# Side-chain changes in an antibody Fv against a bacterial PIN-family toxin

The starting design was an antibody Fv modelled across a loop and neighbouring helices of its target, a bacterial PIN-family protein that is the putative toxin component of a toxin-antitoxin system.

Target sequence: MRVVFDTGTVVSALLFTHGQLAWLRTHWASGDCTPLLSAATAAELTRVLAYPKFKLSADEQHELLGDYLPFAEIVARPRRCPVICRDPADQPFLDLAHSSGATVLVSGDADLSSLAGQTAFDIESPAAYRQRVLGR

Starting design: VH: EVQLVQSGAEVKKPGASVKVSCKASGYTFTDYTMHWVRQAPGQGLEWIGYIYPSDRFTTYRRKFQGRVTMTADTSTSTVYMELSSLRSEDTAVYYCARVVEVNFRVYIDYWGQGTLVTVSS VL: DVQVTQSPSSLSASVGDRVTITCRSSQSRKGIFASRRLSWYLHKPGKAPQLLIYEASKRASGVPDRFSGSGSGTDFTLTISSLQPEDFATYYCQQHGYGLSTFGQGTKVEIK

Structure prediction before any mutation:
């Protein structure tokens, strides 16, 4: 299954040992899905992990990235998705999902989730994705 | 003052179910996960799983999957752990435990007093 | 699942002795965050367990200086520098993973 995860979903899965997103680490590592990245979405992930509020050293950021990046498939130069997100900062996720032939874009962002049903790929909340994959 | 107060001891027959309660006070109930840990006679501590009361998300150790159910009632600040299809090896003291997670630091800071569950044939 | 192995399973020591207990996690590589999620507990019969050490090396409030923790990655150690009569107990390490947690088997410390 080929999946685009938004940055907030990935960061939450990497930072917390409990809650509804911690299971994603095993999901990525097992090969049950192939997470997709572009240069733009990888750069955003790297930038967000560096935010002072997370209080992560450079070595800690590198370790967290090592729990995700090796399992991801890199998509070079995604083409623009015909569906446009209201927030231009979120457009790279749509472009990536469109160009890669992703099955689903997983996001808790209202600007992205409001586009469900308008794209060739599905858009699901992290909770809905977990329920569909794990049955809980 | 943080307190975790558990329900009283239970005696059950094999094949029955037991539901243990843990009432929390002295903190914001929905801010912390609640874990369950047991100790059978002559055995070590065994982690069962947790519930996050904020969204009722649960995770169980594989060995208990399908037999354990954890629920939370935010109006009474109480978590419940139900264990079904009881066997004699489920005889144990069952503890609820509050877990702190701050900046990747994870530990149990408060324990309930324990609930003895006896499964006798 | 993370497996956690404690050593030894029991030991006998005299008051004033230095005691060392080890805890090893089954993780395949060292992680910077493993020590932050490693804790030690004291458990006496008839009482709830009690936190001694969190973050592998930090003493909980009210824990005497004779207790210290160390280690990183997969190997962790609890040391009691000068054993006291009240230190008769079973000691457990706990490793939290992502979504799961595991206790070591326990180490029973007997005072002679």
């Amino acid at each position: 299954m080929r999946v685009v995860f938004d940055t907030g979903t990935v960061v939450s899965a990497l930072l917390f040992t409990h809650g509804q997103l911690a299971w994603l680490r095993t999901h990525w590592a097992s090969g049950d899905c192939t997470p997709l990245l572009s240069a733009a979405t990888a750069a955003e992930l790297t930038r967000v992990l560096a935010y002072p509020k997370f209080k992560l050293s450079a070595d800690e950021q590198h370790e967290l990235l090592g729990d995700y990046l090796p399992f991801a498939e890199i998509v070079a130069r995604p083409r623009r998705c015909p569906v446009i997100c209201r927030d231009p900062a979120d457009q790279p996720f749509l472009d990536l999902a469109h160009s890669s032939g992703a099955t689903v874009l997983v996001s808790g962002d209202a600007d992205l989730s409001s586009l469900a049903g308008q794209t060739a790929f599905d858009i699901e909340s992290p909770a809905a994705y977990r329920q569909r994959v794990l049955g809980r | 003052e943080v307190q975790l107060v558990q329900s009283g001891a239970e005696v059950k027959k094999p094949g029955a179910s037991v539901k243990v309660s843990c009432k929390a006070s002295g903190y914001t109930f929905t801010d912390y996960t609640m874990h369950w840990v047991r100790q059978a006679p002559g055995q070590g501590l065994e982690w069962i799983g947790y519930i996050y009361p904020s969204d009722r998300f649960t995770t169980y150790r594989r060995k208990f999957q399908g037999r354990v159910t954890m629920t939370a009632d935010t109006s009474t600040s109480t978590v419940y752990m139900e264990l079904s299809s009881l066997r004699s090896e489920d005889t144990a003291v069952y503890y609820c435990a509050r877990v702190v997670e701050v900046n990747f630091r994870v530990y149990i800071d408060y324990w309930g007093q324990g609930t003895l569950v006896t499964v006798s044939s | 699942d993370v497996q956690v192995t404690q050593s030894p399973s029991s030991l006998s020591a005299s008051v004033g002795d230095r005691v060392t207990i080890t805890c090893r996690s089954s993780q395949s590589r060292k992680g910077i965050f493993a020590s932050r999620r490693l804790s030690w507990y004291l458990h006496k019969p008839g009482k709830a367990p009690q936190l001694l050490i969190y973050e592998a090396s930090k003493r909980a409030s009210g824990v005497p200086d004779r207790f210290s923790g160390s280690g990183s990655g997969t190997d962790f150690t609890l040391t009691i520098s000068s054993l006291q009569p009240e230190d008769f107990a079973t000691y457990y390490c706990q490793q939290h993973g992502y979504g799961l947690s595991t206790f070591g088997q326990g180490t029973k410390v007997e005072i002679k």

Numbering runs sequentially along each chain and follows no antibody scheme. Heavy-chain T33, Y50, Y52 and E101 gathered with light-chain Y98 and G99 around the target loop containing T17 and H18. CDR-L1 lay against the acidic target helix carrying E60, E63 and D67, while heavy-chain F104 met target L15, L56 and L64.

All structures and outcomes here come from computer prediction, with nothing measured at the bench. Each mutant was built on and compared with the incumbent, the best design up to that point.

## Heavy-chain N103L

Heavy-chain N103L underperformed the starting design in silico and was dropped. This CDR-H3 asparagine had no consistent target contact, and the leucine mutant could not be placed reliably, so the contacts leave the loss unexplained.

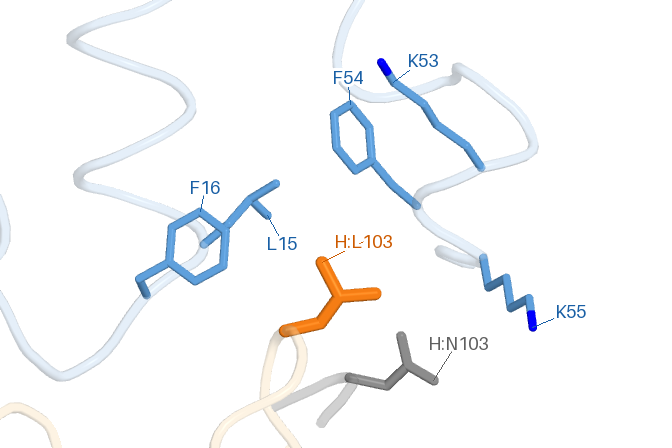
Heavy-chain N103L, with the old side chain in gray, the new one in orange and target residues, including L15, F16 and F54, in blue. The close-ups each come from a single predicted structure, whose polar contacts are dashed; some don't hold up in repeat predictions, and the text doesn't count them.

## Light-chain F33L

Light-chain F33L outperformed the starting design in silico and became the incumbent. The CDR-L1 phenylalanine had rested against target L56, E60, E63 and L64. Leucine kept all but L56 and added a hydrogen bond from its backbone to E63. A smaller hydrophobic side chain may let the loop settle better against the helix.

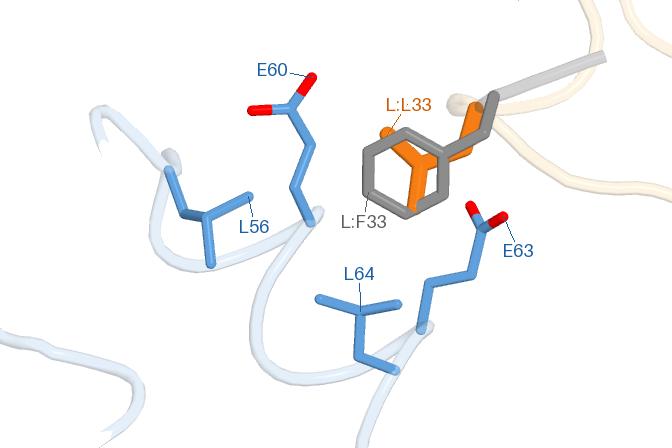
Light-chain F33L beside target L56, E60, E63 and L64.

## Heavy-chain E101R

Heavy-chain E101R underperformed by a wide margin and was discarded. The CDR-H3 glutamate had contacted target F16 and T17, hydrogen-bonding to the T17 side chain and the backbone of T17 and H18. The mutant gave no dependable pose. Arginine is longer, positive and a hydrogen-bond donor, so it probably could not replace an acceptor facing backbone NH groups.

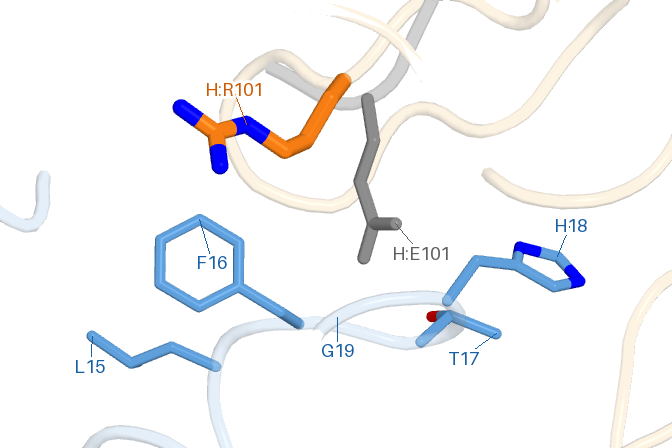
Heavy-chain E101R laid onto the earlier design's pose, with target L15 through G19.

## Light-chain L100S

With light-chain L100S, the design outperformed the incumbent and replaced it. Both leucine and serine only grazed target H18 from CDR-L3, but light-chain H96 switched from packing against that histidine to hydrogen-bonding with it. The benefit may therefore have been indirect.

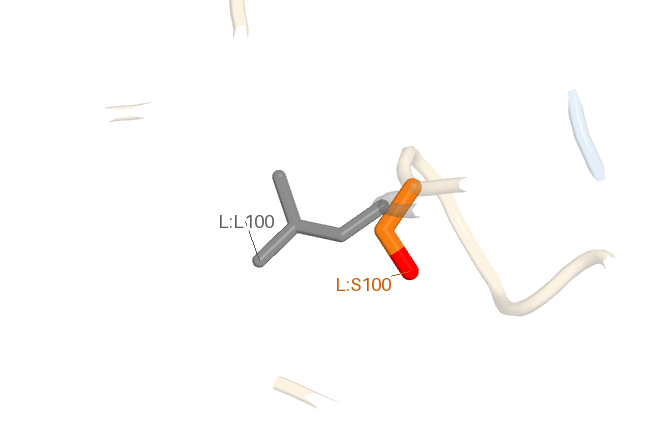
Light-chain L100S, with no target residue near enough to draw.

## Heavy-chain F104V

Heavy-chain F104V outperformed in silico and was carried forward. Phenylalanine had touched target L15, L56 and L64; valine retained L15 and L64 and formed a backbone-to-backbone hydrogen bond with L15. Its CDR-H3 neighbours also engaged: heavy-chain N103 met target F54, and heavy-chain R105 bonded to the backbone of target F54 and K55. Less bulk plausibly allowed the loop to approach more closely.

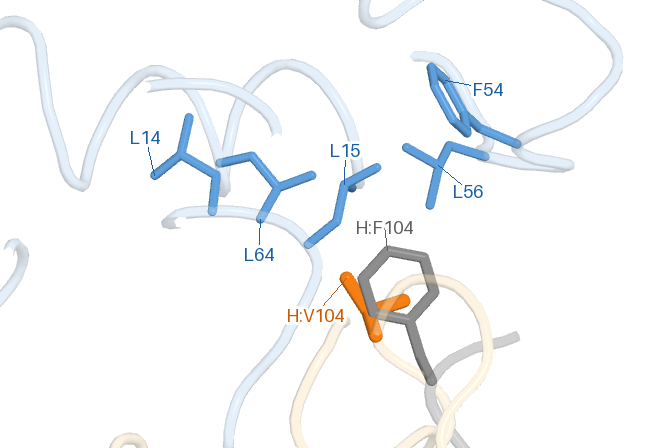
Heavy-chain F104V among target L15, F54, L56 and L64.

## Light-chain L33N

The light-chain L33N mutant underperformed, so leucine stayed. Asparagine kept the contacts with target E60 and L64 and the backbone bond to E63. It gained a hydrogen bond to the E60 backbone but stopped packing against E63. That bond may not have repaid the cost of burying a polar amide beside a target leucine.

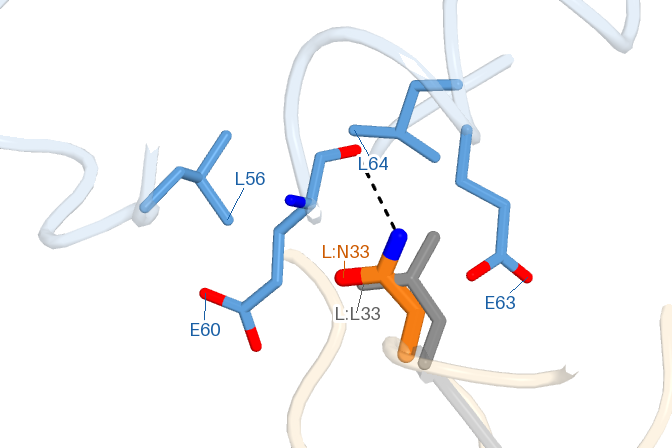
Light-chain L33N with target L56, E60, E63 and L64.

## Heavy-chain F57Y/light-chain L33Y

Together, heavy-chain F57Y/light-chain L33Y underperformed severely, and neither was kept. In CDR-H2, tyrosine preserved phenylalanine's contacts with target R130 and R136 but lost Q20. In CDR-L1, tyrosine hydrogen-bonded to target R25 and D67 but lacked leucine's backbone bond to E63. Renewed bulk at light-chain 33 would fit the earlier preference for leucine over phenylalanine, although neither change was tested alone.

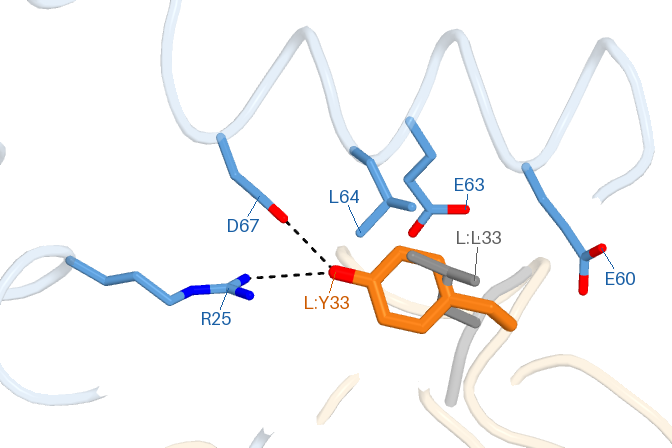
Light-chain L33Y near target R25, E60, E63, L64 and D67.

## Heavy-chain V106D

Heavy-chain V106D underperformed the incumbent and was set aside. The CDR-H3 valine had leaned on target T17, and aspartate added hydrogen bonds to T17 and H18. However, the bonds from heavy-chain R105 to target F54 and from light-chain H96 to target H18 disappeared. Those losses, or the cost of stripping water from a carboxylate, may have outweighed the gains.

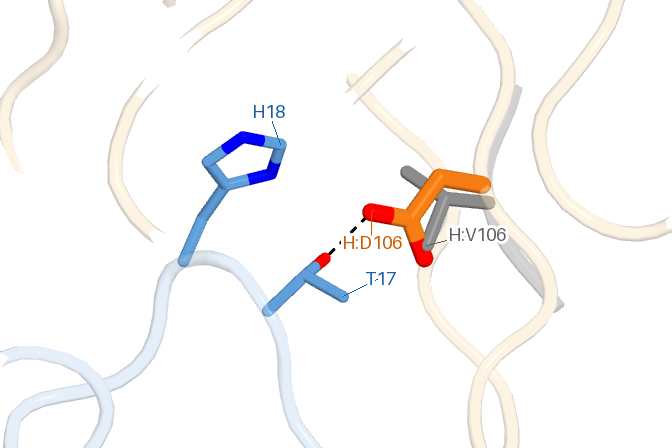
Heavy-chain V106D next to target T17 and H18.

## Heavy-chain N103S

Heavy-chain N103S outperformed in silico, giving a new incumbent. Serine lay against target F54 just as asparagine had, while heavy-chain F57 picked up target W23. The local contacts do not explain the gain, though the earlier leucine result, on a different background, also suggests that a small polar residue suits this spot.

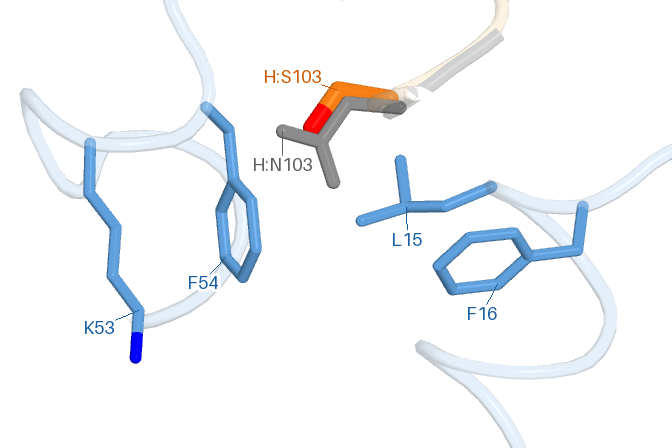
Heavy-chain N103S with target L15, F16, K53 and F54.

## Light-chain S100F

Light-chain S100F came out about level with the incumbent, and serine remained. Either side chain only brushed target H18, although the mutant lost the backbone bond between light-chain G99 and target T17. Since phenylalanine matched serine, neither size nor polarity alone accounts for serine's earlier advantage over leucine.

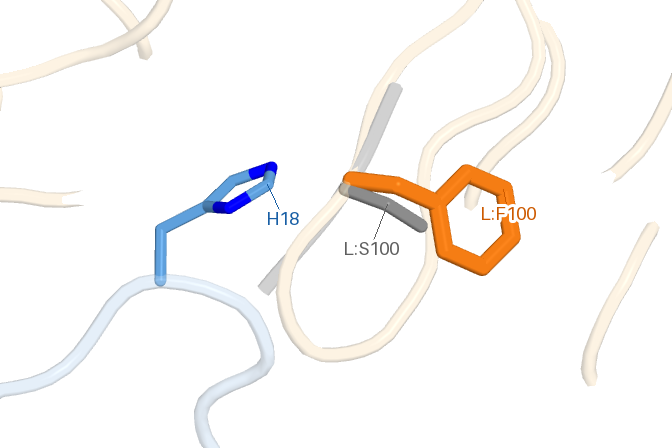
Light-chain S100F beside target H18.

## Heavy-chain Y50F

Heavy-chain Y50F made no clear difference and was not adopted. Both CDR-H2 rings sat against target H18, suggesting that the hydroxyl was dispensable. Heavy-chain T33 lost touch with target H18, and heavy-chain F57 with target W23, at no evident cost.

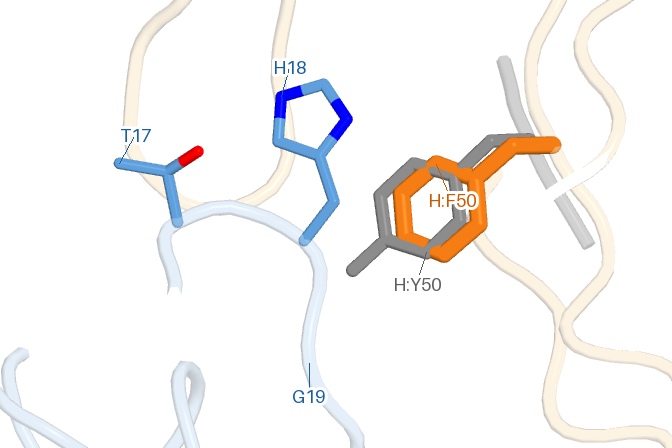
Heavy-chain Y50F by target T17, H18 and G19.

## Heavy-chain E101Q

The heavy-chain E101Q mutant roughly tied, leaving glutamate in place. Glutamine kept the hydrogen bonds to the backbone of target T17 and H18, lost the one to the T17 side chain, and shifted its packing from T17 to H18. Read alongside the arginine result, this suggests that accepting hydrogen bonds mattered more than carrying a negative charge.

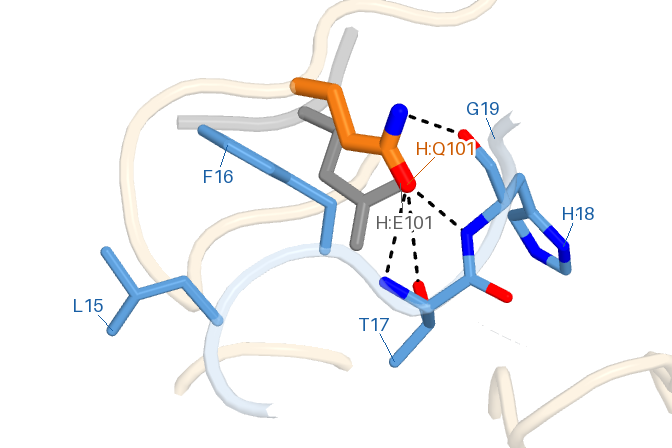
Heavy-chain E101Q against target L15 through G19.

## Heavy-chain F57W/light-chain Y98V

Heavy-chain F57W/light-chain Y98V outperformed the incumbent in silico, and both changes were kept. Tryptophan retained target W23, R130 and R136 and exchanged Q20 for L134, a plausible setting for a broad aromatic ring. In CDR-L3, valine touched only target R25, giving up tyrosine's packing with F16 and T17 and its hydrogen bonds to L14 and R25. Meanwhile, the backbones of light-chain G97 and S100 bonded to target H18. Either change, or both, could have supplied the gain.

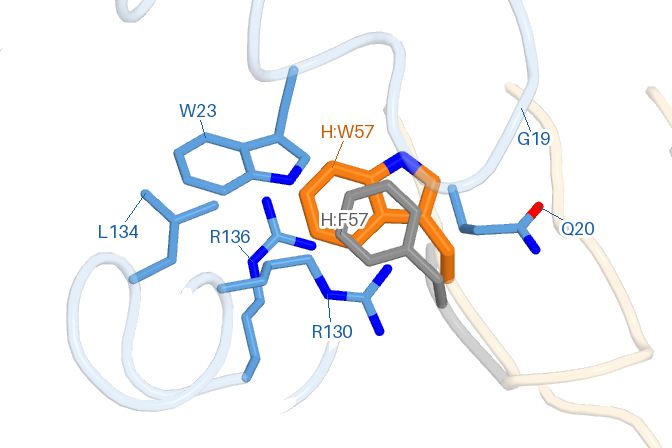
Heavy-chain F57W among target Q20, W23, R130, L134 and R136.

## Heavy-chain D55S

Performance was essentially unchanged with heavy-chain D55S, so aspartate stayed. It had touched target Q20 from CDR-H2 and formed a salt bridge with R130, whereas serine simply hydrogen-bonded to Q20. Perhaps the new bond compensated, or the salt bridge contributed little.

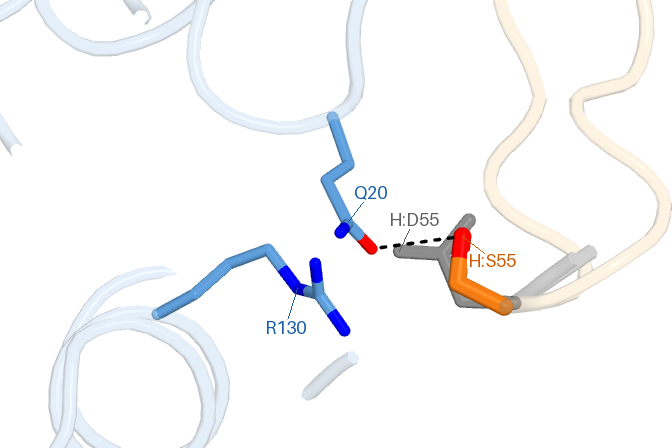
Heavy-chain D55S with target Q20 and R130.

## Heavy-chain D55L/R105Y

Heavy-chain D55L/R105Y underperformed heavily and was rejected. Leucine still touched target Q20 but could not form the R130 salt bridge. Tyrosine made no lasting contact where arginine had bonded to the backbone of target F54 and K55. Heavy-chain W57 also lost target W23, L134 and R136. Because serine had done without the salt bridge, losing the arginine is a reasonable suspect, but leucine could also have disturbed CDR-H2.

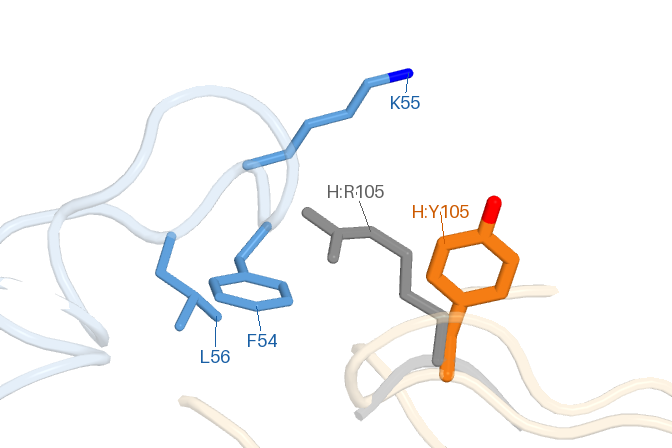
Heavy-chain R105Y near target F54, K55 and L56.

## Light-chain G99N

Light-chain G99N performed on a par with the incumbent and was not retained. Both residues made the same backbone-to-backbone hydrogen bond from CDR-L3 to target T17, so the added side chain apparently mattered little.

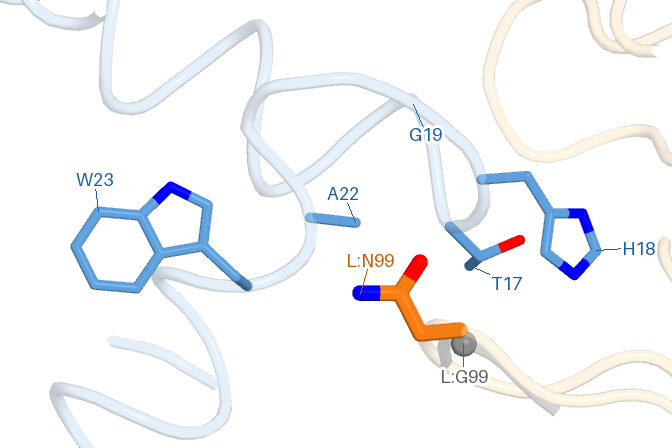
Light-chain G99N with target T17, H18, G19, A22 and W23.

## The resulting design and what this target wants

The best design overall carried heavy-chain F57W/N103S/F104V and light-chain F33L/Y98V/L100S. It far outperformed the start in silico, and its interface was predicted with confidence.

Final design: VH: EVQLVQSGAEVKKPGASVKVSCKASGYTFTDYTMHWVRQAPGQGLEWIGYIYPSDRWTTYRRKFQGRVTMTADTSTSTVYMELSSLRSEDTAVYYCARVVEVSVRVYIDYWGQGTLVTVSS VL: DVQVTQSPSSLSASVGDRVTITCRSSQSRKGILASRRLSWYLHKPGKAPQLLIYEASKRASGVPDRFSGSGSGTDFTLTISSLQPEDFATYYCQQHGVGSSTFGQGTKVEIK

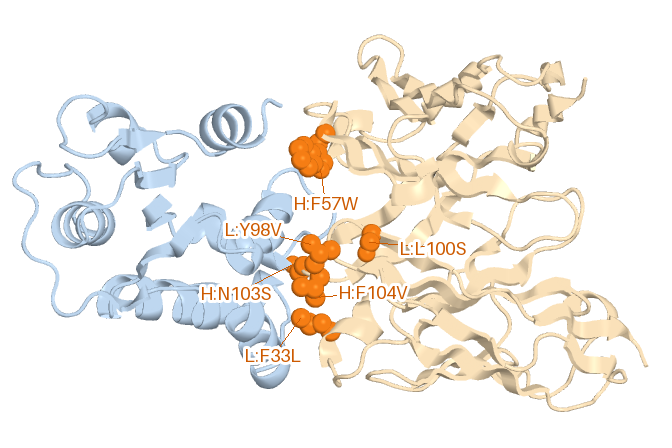
The whole final complex, with the target in pale blue, the binder in pale orange and side chains that differ from the start as orange spheres.

At the target's T17–H18 loop, the predictions favor a hydrogen-bond acceptor at heavy-chain 101, either glutamate or glutamine, supported by CDR-L3 backbone bonds. Tyrosine and phenylalanine serve about equally at heavy-chain 50.

Around the target's leucine patch and acidic helix, they favor modest aliphatic side chains: valine at heavy-chain 104 and leucine at light-chain 33. Nearby, serine suits heavy-chain 103, and heavy-chain R105 appears worth keeping for its bonds to the target backbone. Tryptophan at heavy-chain 57 covers the surface around target W23 and R130, though it is supported only in combination with valine at light-chain 98.

The predictions argue against arginine at heavy-chain 101, leucine at heavy-chain 103, aspartate at heavy-chain 106, and asparagine or aromatic bulk at light-chain 33. Extra side-chain hydrogen bonds were no guarantee of improvement, whereas several favored changes trimmed a side chain and came with new bonds from the binder's backbone.